Scientist: The target is a J domain-containing protein from an uncultured Caudovirales phage: MTPHELEDIYRAATALSRDRATDEVLRRMEQAYIEKWKMSHPDRGDDRDDAYRMVRAIGEFRNELTALAAEPTVTAFNRRLKRGP

The starting antibody Fv, with heavy (HC) and light (LC) chains each numbered sequentially, is: VH: DVQLQESGPSLVKPSQTLSLTCSVTGDSITSKDWSWIRKFPGNRLEYMGYVDVKGNTYYNPSLKSRISITRDTSKNQYYLDLNSVTTEDTATYYCANMPGEYWGQGTLVTVSA VL: DIVLTQSPATLSVTPGNSVSLSCRASQSISSLFHWYQQKSHESPRLLIKFISNLDSGIPSRFSGSGSGTDFTLSINSVETEDFGMYFCQQESSPPFTFGGGTKLEIK

Computed backbone of the complex, before any changes:
């Protein structure tokens, strides 16, 4: 992957990490799995474990997105963009 | 009914490796994510790390490369190794699943010369 | 690191009264936020997971609320078995962290 292609990826990650629609989708997914946990039968511990892992996976997605946006190249590139249109 | 039990030494000398075992009964160790948590004198809790259902690990950066968490699925046990201990590692050590529905009883480990 | 600040450090209450315990995060956290109780000489016990969902077997006098950086554990009509330490925990951003705790004691 070229340096230019990497810069485009890092810039897109910064935009996604701040995007309200992306945040709302992730929040709705989290709540849906929490509801599945609440609706699961007490005898079905594996269903509860699955719901927990899904909420954790969504959180990991957010963390990976933040980490990608924080790369030094993306940070320097984002400072230059703050002066643009 | 899931039960966890910590075992290992209660006294470890500085610079040695602290090694603890968590024995799990009532569930397969491959069905849950398992963590180590410690409580220092003064009631401060620290999340040390975990091993997930696939055997992948996460470690708290504060422990750097000193920590290792492993498991043995045939014995239904998972382990903590903490290298190069100092008196600041004196704490009660707990094993627990995530998000902490089941905890062991805790074991006090004192690091002293 | 996300710092969880619990207040007050100690809360004295007469059984039968209601209390609220605060946990404030240094940055916004997701739904991966839990409350634990630890009585003297016992292991921590999960009370509430995902901010507001009581764990199995936890009395309905316990409730949790909050979002973003402000979270509250409420106990309606405190009973003598409720005295002990209460800790909040976040799993929103590694490293996962606990609050410093609130000691609930008899007045």
């Amino acid at each position: 992957m070229t340096p230019h292609e990497l810069e485009d990826i890092y810039r897109a990650a910064t935009a996604l990490s701040r995007d309200r629609a992306t945040d709302e989708v992730l929040r709705r997914m989290e709540q849906a799995y929490i509801e599945k946990w609440k609706m699961s039968h007490p005898d079905r511990g594996d269903d509860r474990d699955d719901a927990y892992r899904m909420v954790r996976a969504i959180g990991e997605f957010r963390n990976e997105l933040t980490a990608l946006a924080a790369e030094p190249t993306v940070t320097a590139f984002n400072r230059r963009l703050k002066r643009g249109p | 009914d899931v039960q966890l039990q910590e075992s290992g030494p209660s006294l470890v000398k500085p610079s040695q490796t602290l090694s603890l075992t968590c024995s799990v009964t009532g569930d397969s160790i491959t069905s849950k994510d398992w963590s180590w948590i410690r409580k220092f004198p003064g009631n401060r809790l620290e999340y040390m790390g975990y091993v997930d259902v696939k055997g992948n690990t996460y470690y708290n950066p504060s422990l750097k490369s000193r920590i290792s968490i492993t498991r043995d699925t045939s014995k239904n046990q998972y382990y903590l190794d903490l290298n190069s201990v100092t008196t600041e590692d004196t704490a009660t050590y707990y094993c627990a699943n995530m998000p902490g529905e089941y905890w062991g009883q805790g074991t006090l480990v004192t690091v002293s010369a | 690191d996300i710092v969880l600040t619990q207040s007050p450090a100690t809360l004295s209450v007469t059984p039968g009264n209601s209390v609220s315990l605060s946990c404030r995060a240094s940055q916004s956290i997701s739904s991966l936020f839990h409350w634990y109780q630890q009585k003297s000489h016992e292991s921590p016990r999960l009370l509430i997971k995902f901010i507001s969902n009581l764990d199995s077997g936890i009395p309905s006098r316990f409730s949790g609320s909050g979002s973003g950086t402000d979270f509250t554990l409420s106990i309606n009509s405190v009973e003598t078995e409720d005295f002990g330490m209460y800790f909040c925990q976040q799993e929103s951003s590694p490293p996962f962290t606990f609050g410093g705790g609130t000691k609930l004691e008899i007045k």

Colleague: All structures and outcomes here are computed by a structural model, so they are plausible predictions that no measurement has confirmed.

Scientist: What does HC P99→I do in CDR-H3?

Colleague: It ranks better and becomes the best design so far. Proline rests against target Y52, while isoleucine also reaches target D49. Elsewhere, HC D33 gains a salt bridge to target R53 and some like-charge pairings disappear, though HC S31 loses its hydrogen bond to R53. Fuller packing and better charge matching may both contribute.

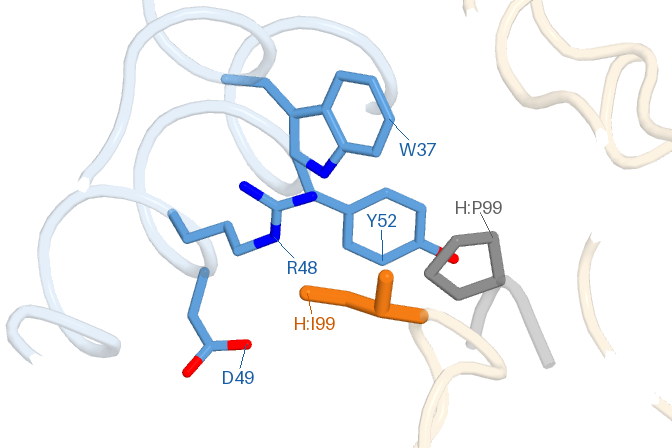
HC P99→I, old side chain gray and new orange, with target W37, R48, D49 and Y52 in blue. The close-ups each come from a single predicted structure, whose polar contacts are dashed; the text follows the consensus of the predictions, so the two can differ.

Scientist: And adding LC S92→N in CDR-L3?

Colleague: That is predicted to stabilize the complex, so it is carried forward. Both residues make a backbone hydrogen bond with target N63, which leaves the gain locally unexplained. HC S31 regains its bond to target R53, and LC S30 replaces LC S31 as the partner of target E30.

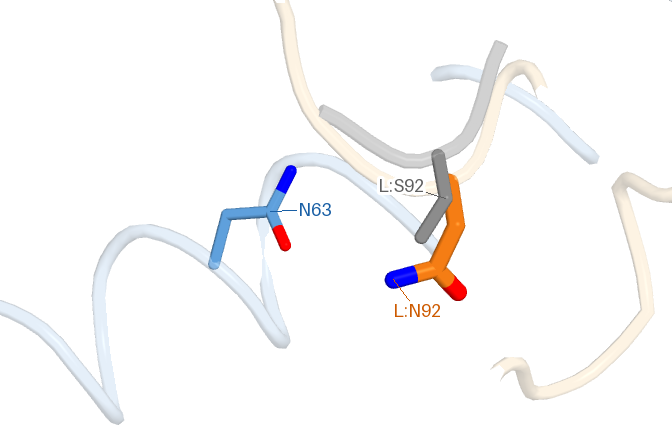
LC S92→N beside target N63.

Scientist: What about HC D33→E/HC E101→D/LC F50→I?

Colleague: This variant ranks far worse and is dropped. The acids at HC 33 and 101 keep their salt bridges to target R53 and R48, respectively. In CDR-L2, isoleucine still touches target I34 and V55 but lacks the phenylalanine's contact with W37. HC Y50 also loses its hydrogen bond to target R56. No single substitution can be blamed.

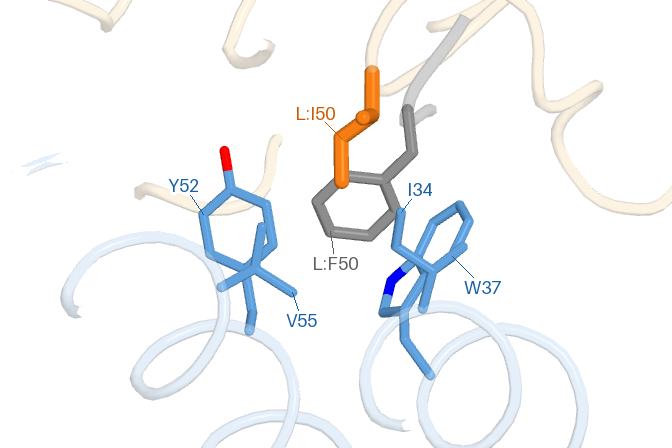
LC F50→I with target I34, W37, Y52 and V55.

Scientist: How does HC V53→L fare in CDR-H2?

Colleague: It ranks about the same, so valine stays. Either side chain lies against target R53, and the extra carbon apparently adds little.

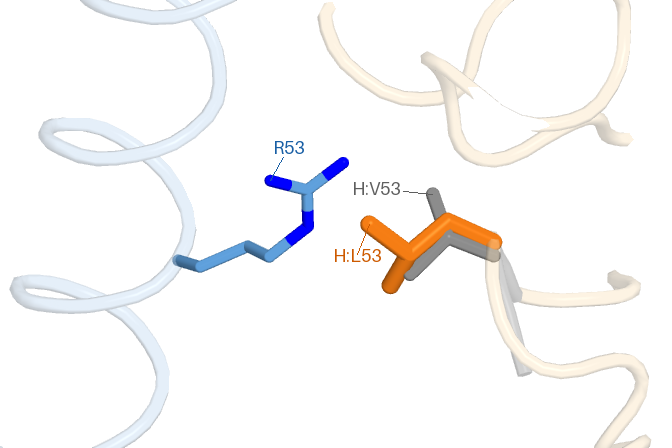
HC V53→L next to target R53.

Scientist: Suppose the substitutions are HC D33→L/LC F50→Y/LC E91→R.

Colleague: Together they are computed to be highly unfavorable. No reliable binding pose emerges, so the new contacts are unknown. Previously, HC D33 paired with target R53, LC F50 covered a hydrophobic patch, and LC E91 hydrogen-bonded to target Y52. Removing a charge, adding a hydroxyl and reversing another charge could each disturb that arrangement.

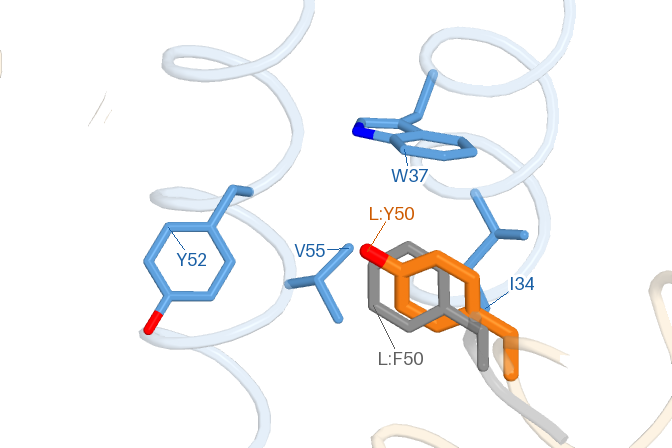
LC F50→Y with target I34, W37, Y52 and V55.

Scientist: What happens with LC P95→I in CDR-L3?

Colleague: It underperforms in silico. Neither residue holds a lasting contact with the target, yet bonds shift elsewhere: LC N92 gains one to target N63, while HC S31 and HC Y50 lose theirs to target R53 and R56. Proline restricts the backbone, so it may help by shaping the loop.

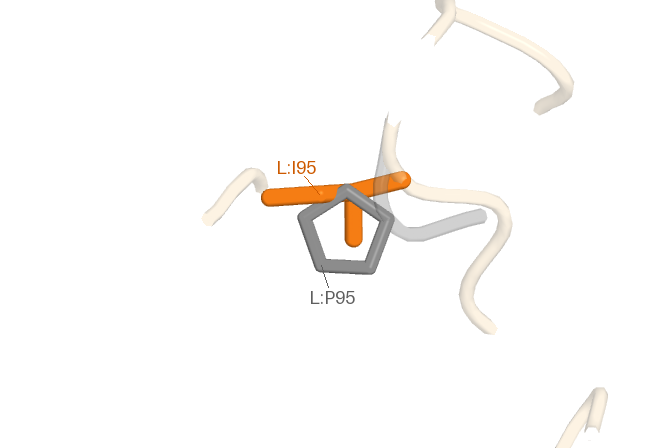
LC P95→I, with the old binder laid onto the new pose and no target residue near enough to draw.

Scientist: And HC D33→Q/HC V53→W/LC S31→N?

Colleague: The combination is predicted to destabilize the complex greatly. Neutral glutamine gives up the salt bridge and only grazes target Y52 and R53, while tryptophan leans on R53 as valine did. Asparagine bonds to target E30 and packs against I34, which serine hardly reached. The lost charge pair is a plausible cause, but the effects cannot be separated.

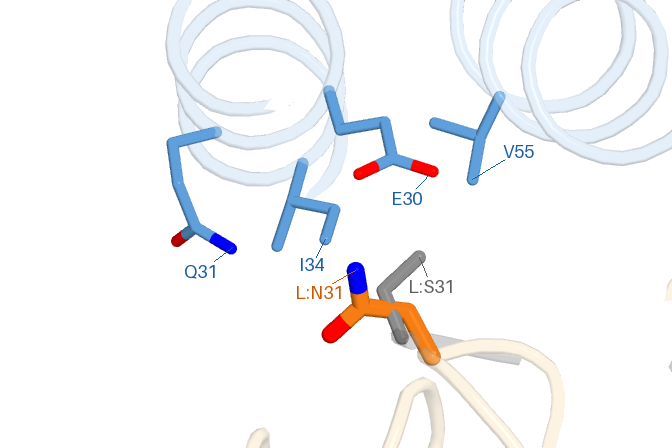
LC S31→N with target E30, Q31, I34 and V55.

Scientist: What does LC L32→R do in CDR-L1?

Colleague: It ranks far worse. Arginine lies against target V55 and R56 as leucine does, but brings a positive charge close to R56. Repulsion and a poorer nonpolar fit are likely costs.

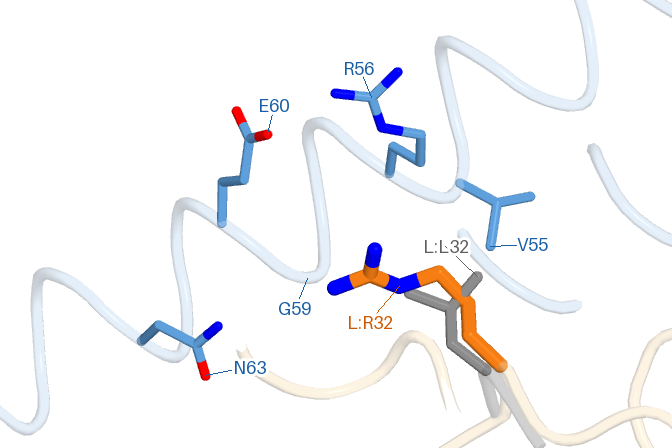
LC L32→R among target V55, R56, G59, E60 and N63.

Scientist: How about HC D33→G in CDR-H1?

Colleague: It is computed to be unfavorable. The salt bridge to target R53 gives way to a backbone hydrogen bond with target D49, and neighboring HC K32 loses its own bridge to D49. New contacts, including LC E91 pairing with target R56, apparently fail to compensate. This lone substitution suggests that the aspartate helps anchor the loop.

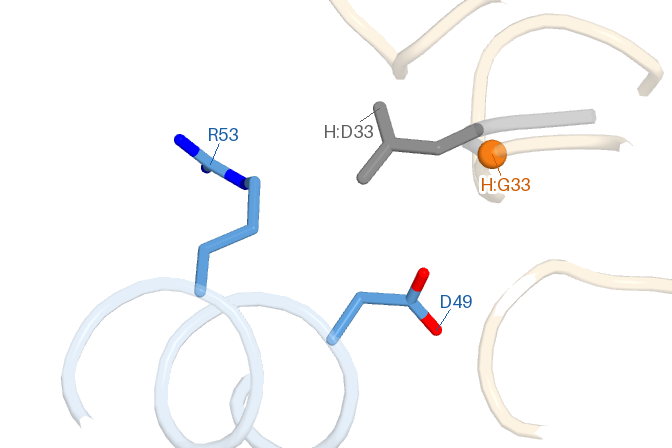
HC D33→G with target D49 and R53.

Scientist: What comes of LC P95→L?

Colleague: The variant ranks worse. The position still has no stable target contact, but nearby LC N92 loses its backbone bond to target N63. As with isoleucine, the result fits a structural role for proline.

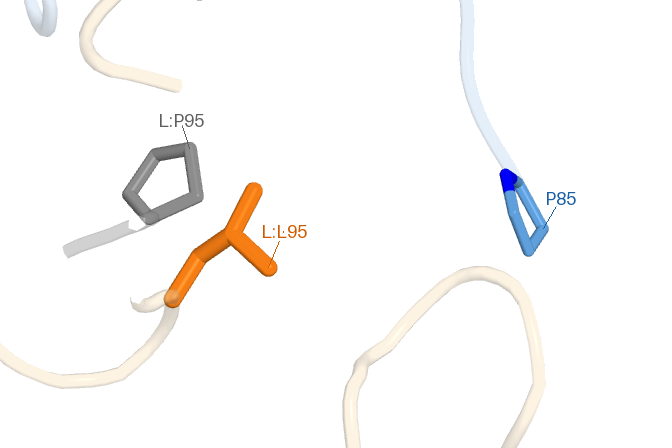
LC P95→L with target P85.

Scientist: And LC L32→P?

Colleague: It underperforms by a wide margin in silico. Leucine's packing against target V55 and R56 vanishes, and proline makes no persistent contact in its place. Its compact ring probably cannot span the gap.

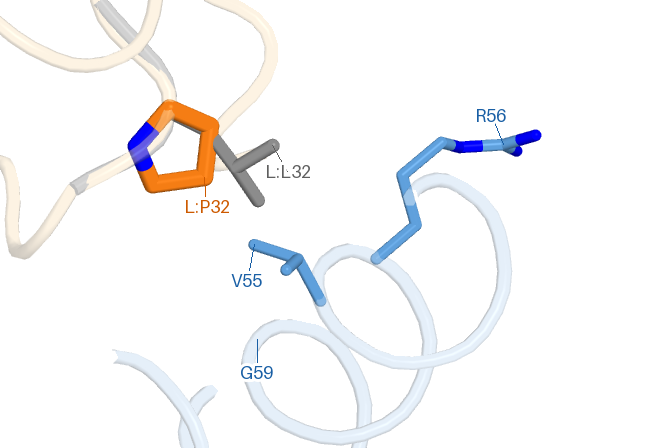
LC L32→P with target V55, R56 and G59.

Scientist: What is the effect of LC L54→N in CDR-L2?

Colleague: It is computed to be roughly neutral, and leucine is retained. Neither side chain engages the target steadily, which may explain the tolerance. HC S31 loses its backbone bond to target R53 at no evident cost.

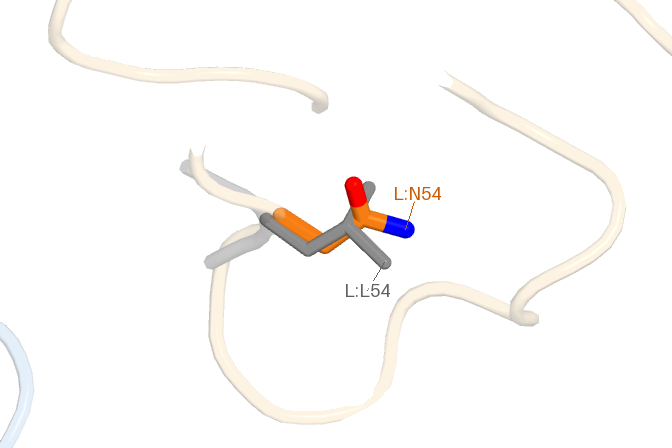
LC L54→N, with no target residue close enough to show.

Scientist: How does HC S31→R/HC V53→G/HC E101→R compare?

Colleague: It outperforms the best design so far in silico and takes its place. In CDR-H1, R31 keeps the backbone bond to target R53 and adds a salt bridge to target D46. Glycine gives up valine's packing against R53. In CDR-H3, position 101 switches partners: glutamate paired with target R48, whereas arginine pairs with target D43 and rests on P42. HC Y102 also gains a hydrogen bond to D43. Positive side chains plausibly suit this acidic stretch of the target, though the credit belongs to the whole set.

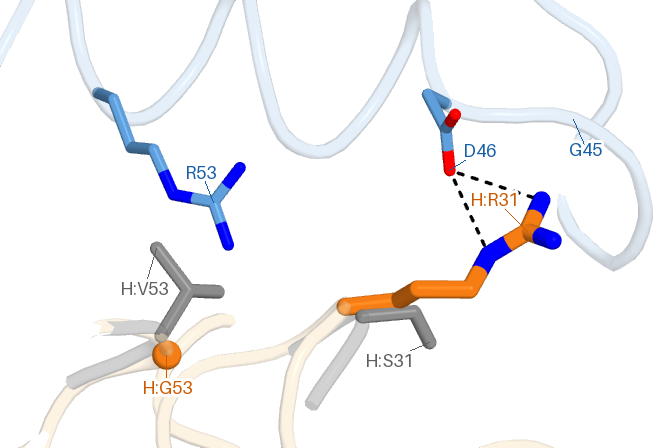
HC S31→R/HC V53→G with target G45, D46 and R53.

Scientist: On that background, what does LC F50→V do?

Colleague: It is predicted to destabilize the complex severely. Phenylalanine spans target I34, W37, Y52 and V55, whereas with valine the antibody cannot be placed with confidence. A small branched side chain probably covers too little of this broad hydrophobic patch.

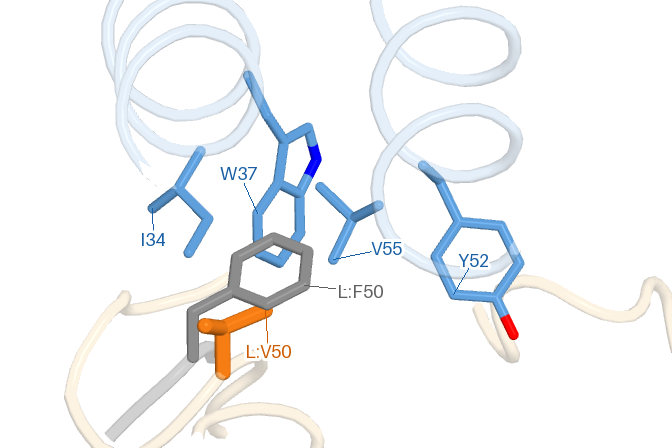
LC F50→V with target I34, W37, Y52 and V55.

Scientist: And HC I99→L/LC F50→M/LC F96→W?

Colleague: That ranks far worse. Leucine keeps target R48 and Y52 but loses D49, and methionine keeps target I34, W37 and Y52 but loses V55. In CDR-L3, tryptophan settles against target R56, which LC F96 only brushed. The added packing may not offset poorer fits at the other sites, but their shares are unresolved.

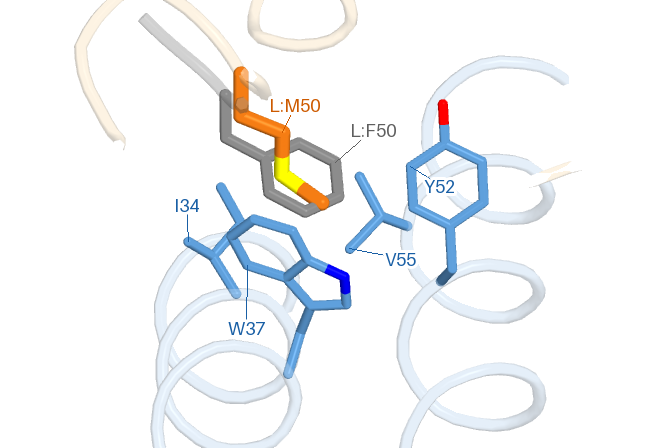
LC F50→M with target I34, W37, Y52 and V55.

Scientist: What about LC F50→W?

Colleague: It underperforms in silico. Tryptophan touches the same target residues as phenylalanine, but LC L32 loses its packing against target R56, and LC S93 its hydrogen bond to target N63. The larger ring may fit only by displacing other parts of the light chain.

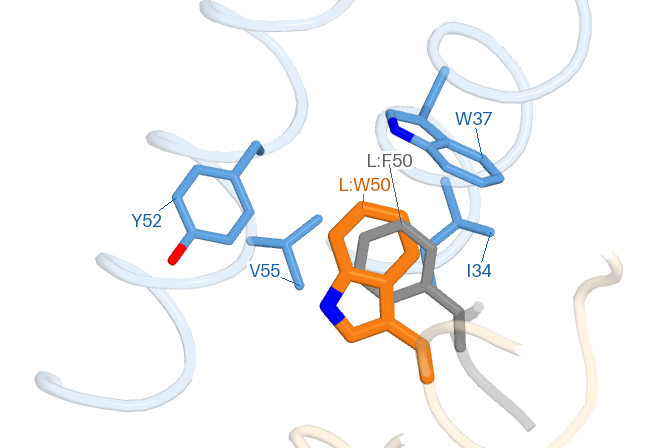
LC F50→W with target I34, W37, Y52 and V55.

Scientist: How does HC M98→G/HC I99→L/HC R101→E turn out?

Colleague: It is computed to be strongly unfavorable. Glycine trades methionine's packing against target Y52 for a backbone hydrogen bond, while leucine keeps isoleucine's partners and adds target W37. Glutamate returns to target R48, leaving P42 and D43, and HC Y102 loses its bond to D43. Losing hold of that target loop could matter, as could a more flexible CDR-H3.

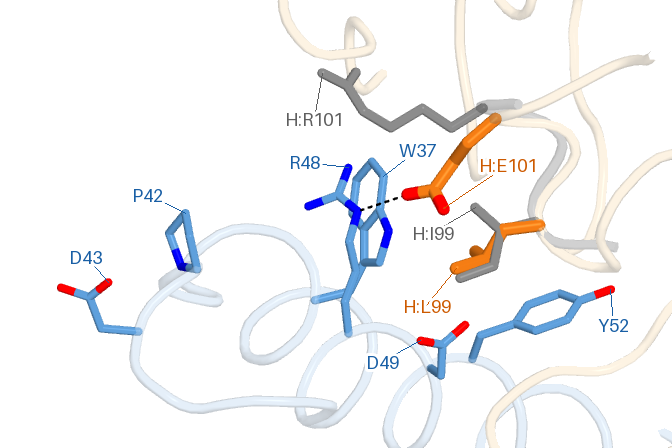
HC I99→L/HC R101→E with target W37, P42, D43, R48, D49 and Y52.

Scientist: And LC L32→V?

Colleague: It ranks far worse. Valine is nonpolar like leucine but only skims target V55 and R56, and HC Y50 loses its hydrogen bond to R56. Together with arginine and proline, this suggests that the site needs both reach and nonpolar character.

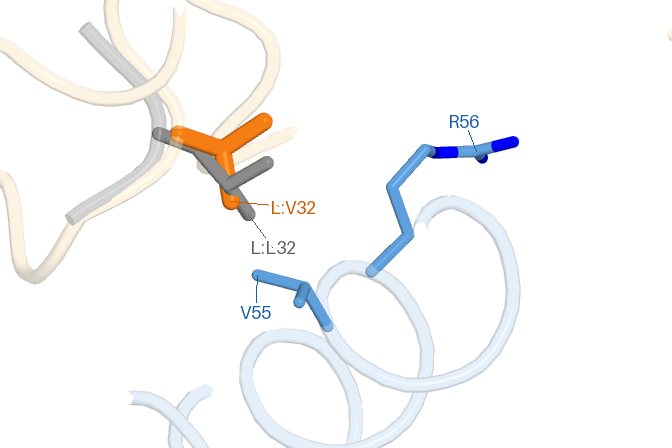
LC L32→V beside target V55 and R56.

Scientist: Which design is best overall?

Colleague: The one carrying HC S31→R/HC V53→G/HC P99→I/HC E101→R/LC S92→N. It ranks far better than the start, and its interface is predicted with confidence. Its sequence is: VH: DVQLQESGPSLVKPSQTLSLTCSVTGDSITRKDWSWIRKFPGNRLEYMGYVDGKGNTYYNPSLKSRISITRDTSKNQYYLDLNSVTTEDTATYYCANMIGRYWGQGTLVTVSA VL: DIVLTQSPATLSVTPGNSVSLSCRASQSISSLFHWYQQKSHESPRLLIKFISNLDSGIPSRFSGSGSGTDFTLSINSVETEDFGMYFCQQENSPPFTFGGGTKLEIK

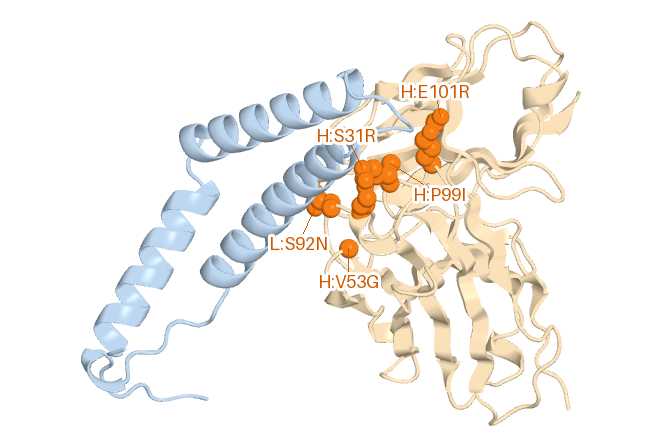
The whole final complex, target pale blue and binder pale orange, with side chains that differ from the start as orange spheres.

Scientist: So what does this target want from a binder?

Colleague: The predictions favor closely fitted packing on its helices. That means phenylalanine at LC 50 over target I34, W37, Y52 and V55, and leucine at LC 32 against target V55 and R56. HC M98 and HC I99 pack around target Y52, while LC E91 hydrogen-bonds to it.

Around that core they favor complementary charges: HC D33 for target R53, HC K32 for target D49, and LC D55 for target R48. Arginines at HC 31 and 101 meet target D46 and D43, though their benefit appears only jointly with HC G53. Polar residues complete the interface, with HC Y50 bonding to target R56 and LC N92 and S93 to target N63.

The predictions argue against shrinking or enlarging LC F50, putting a shorter or positive side chain at LC 32, removing the acid at HC 33, or replacing LC P95 with a branched hydrophobic residue, even though that proline has no steady contact with the target.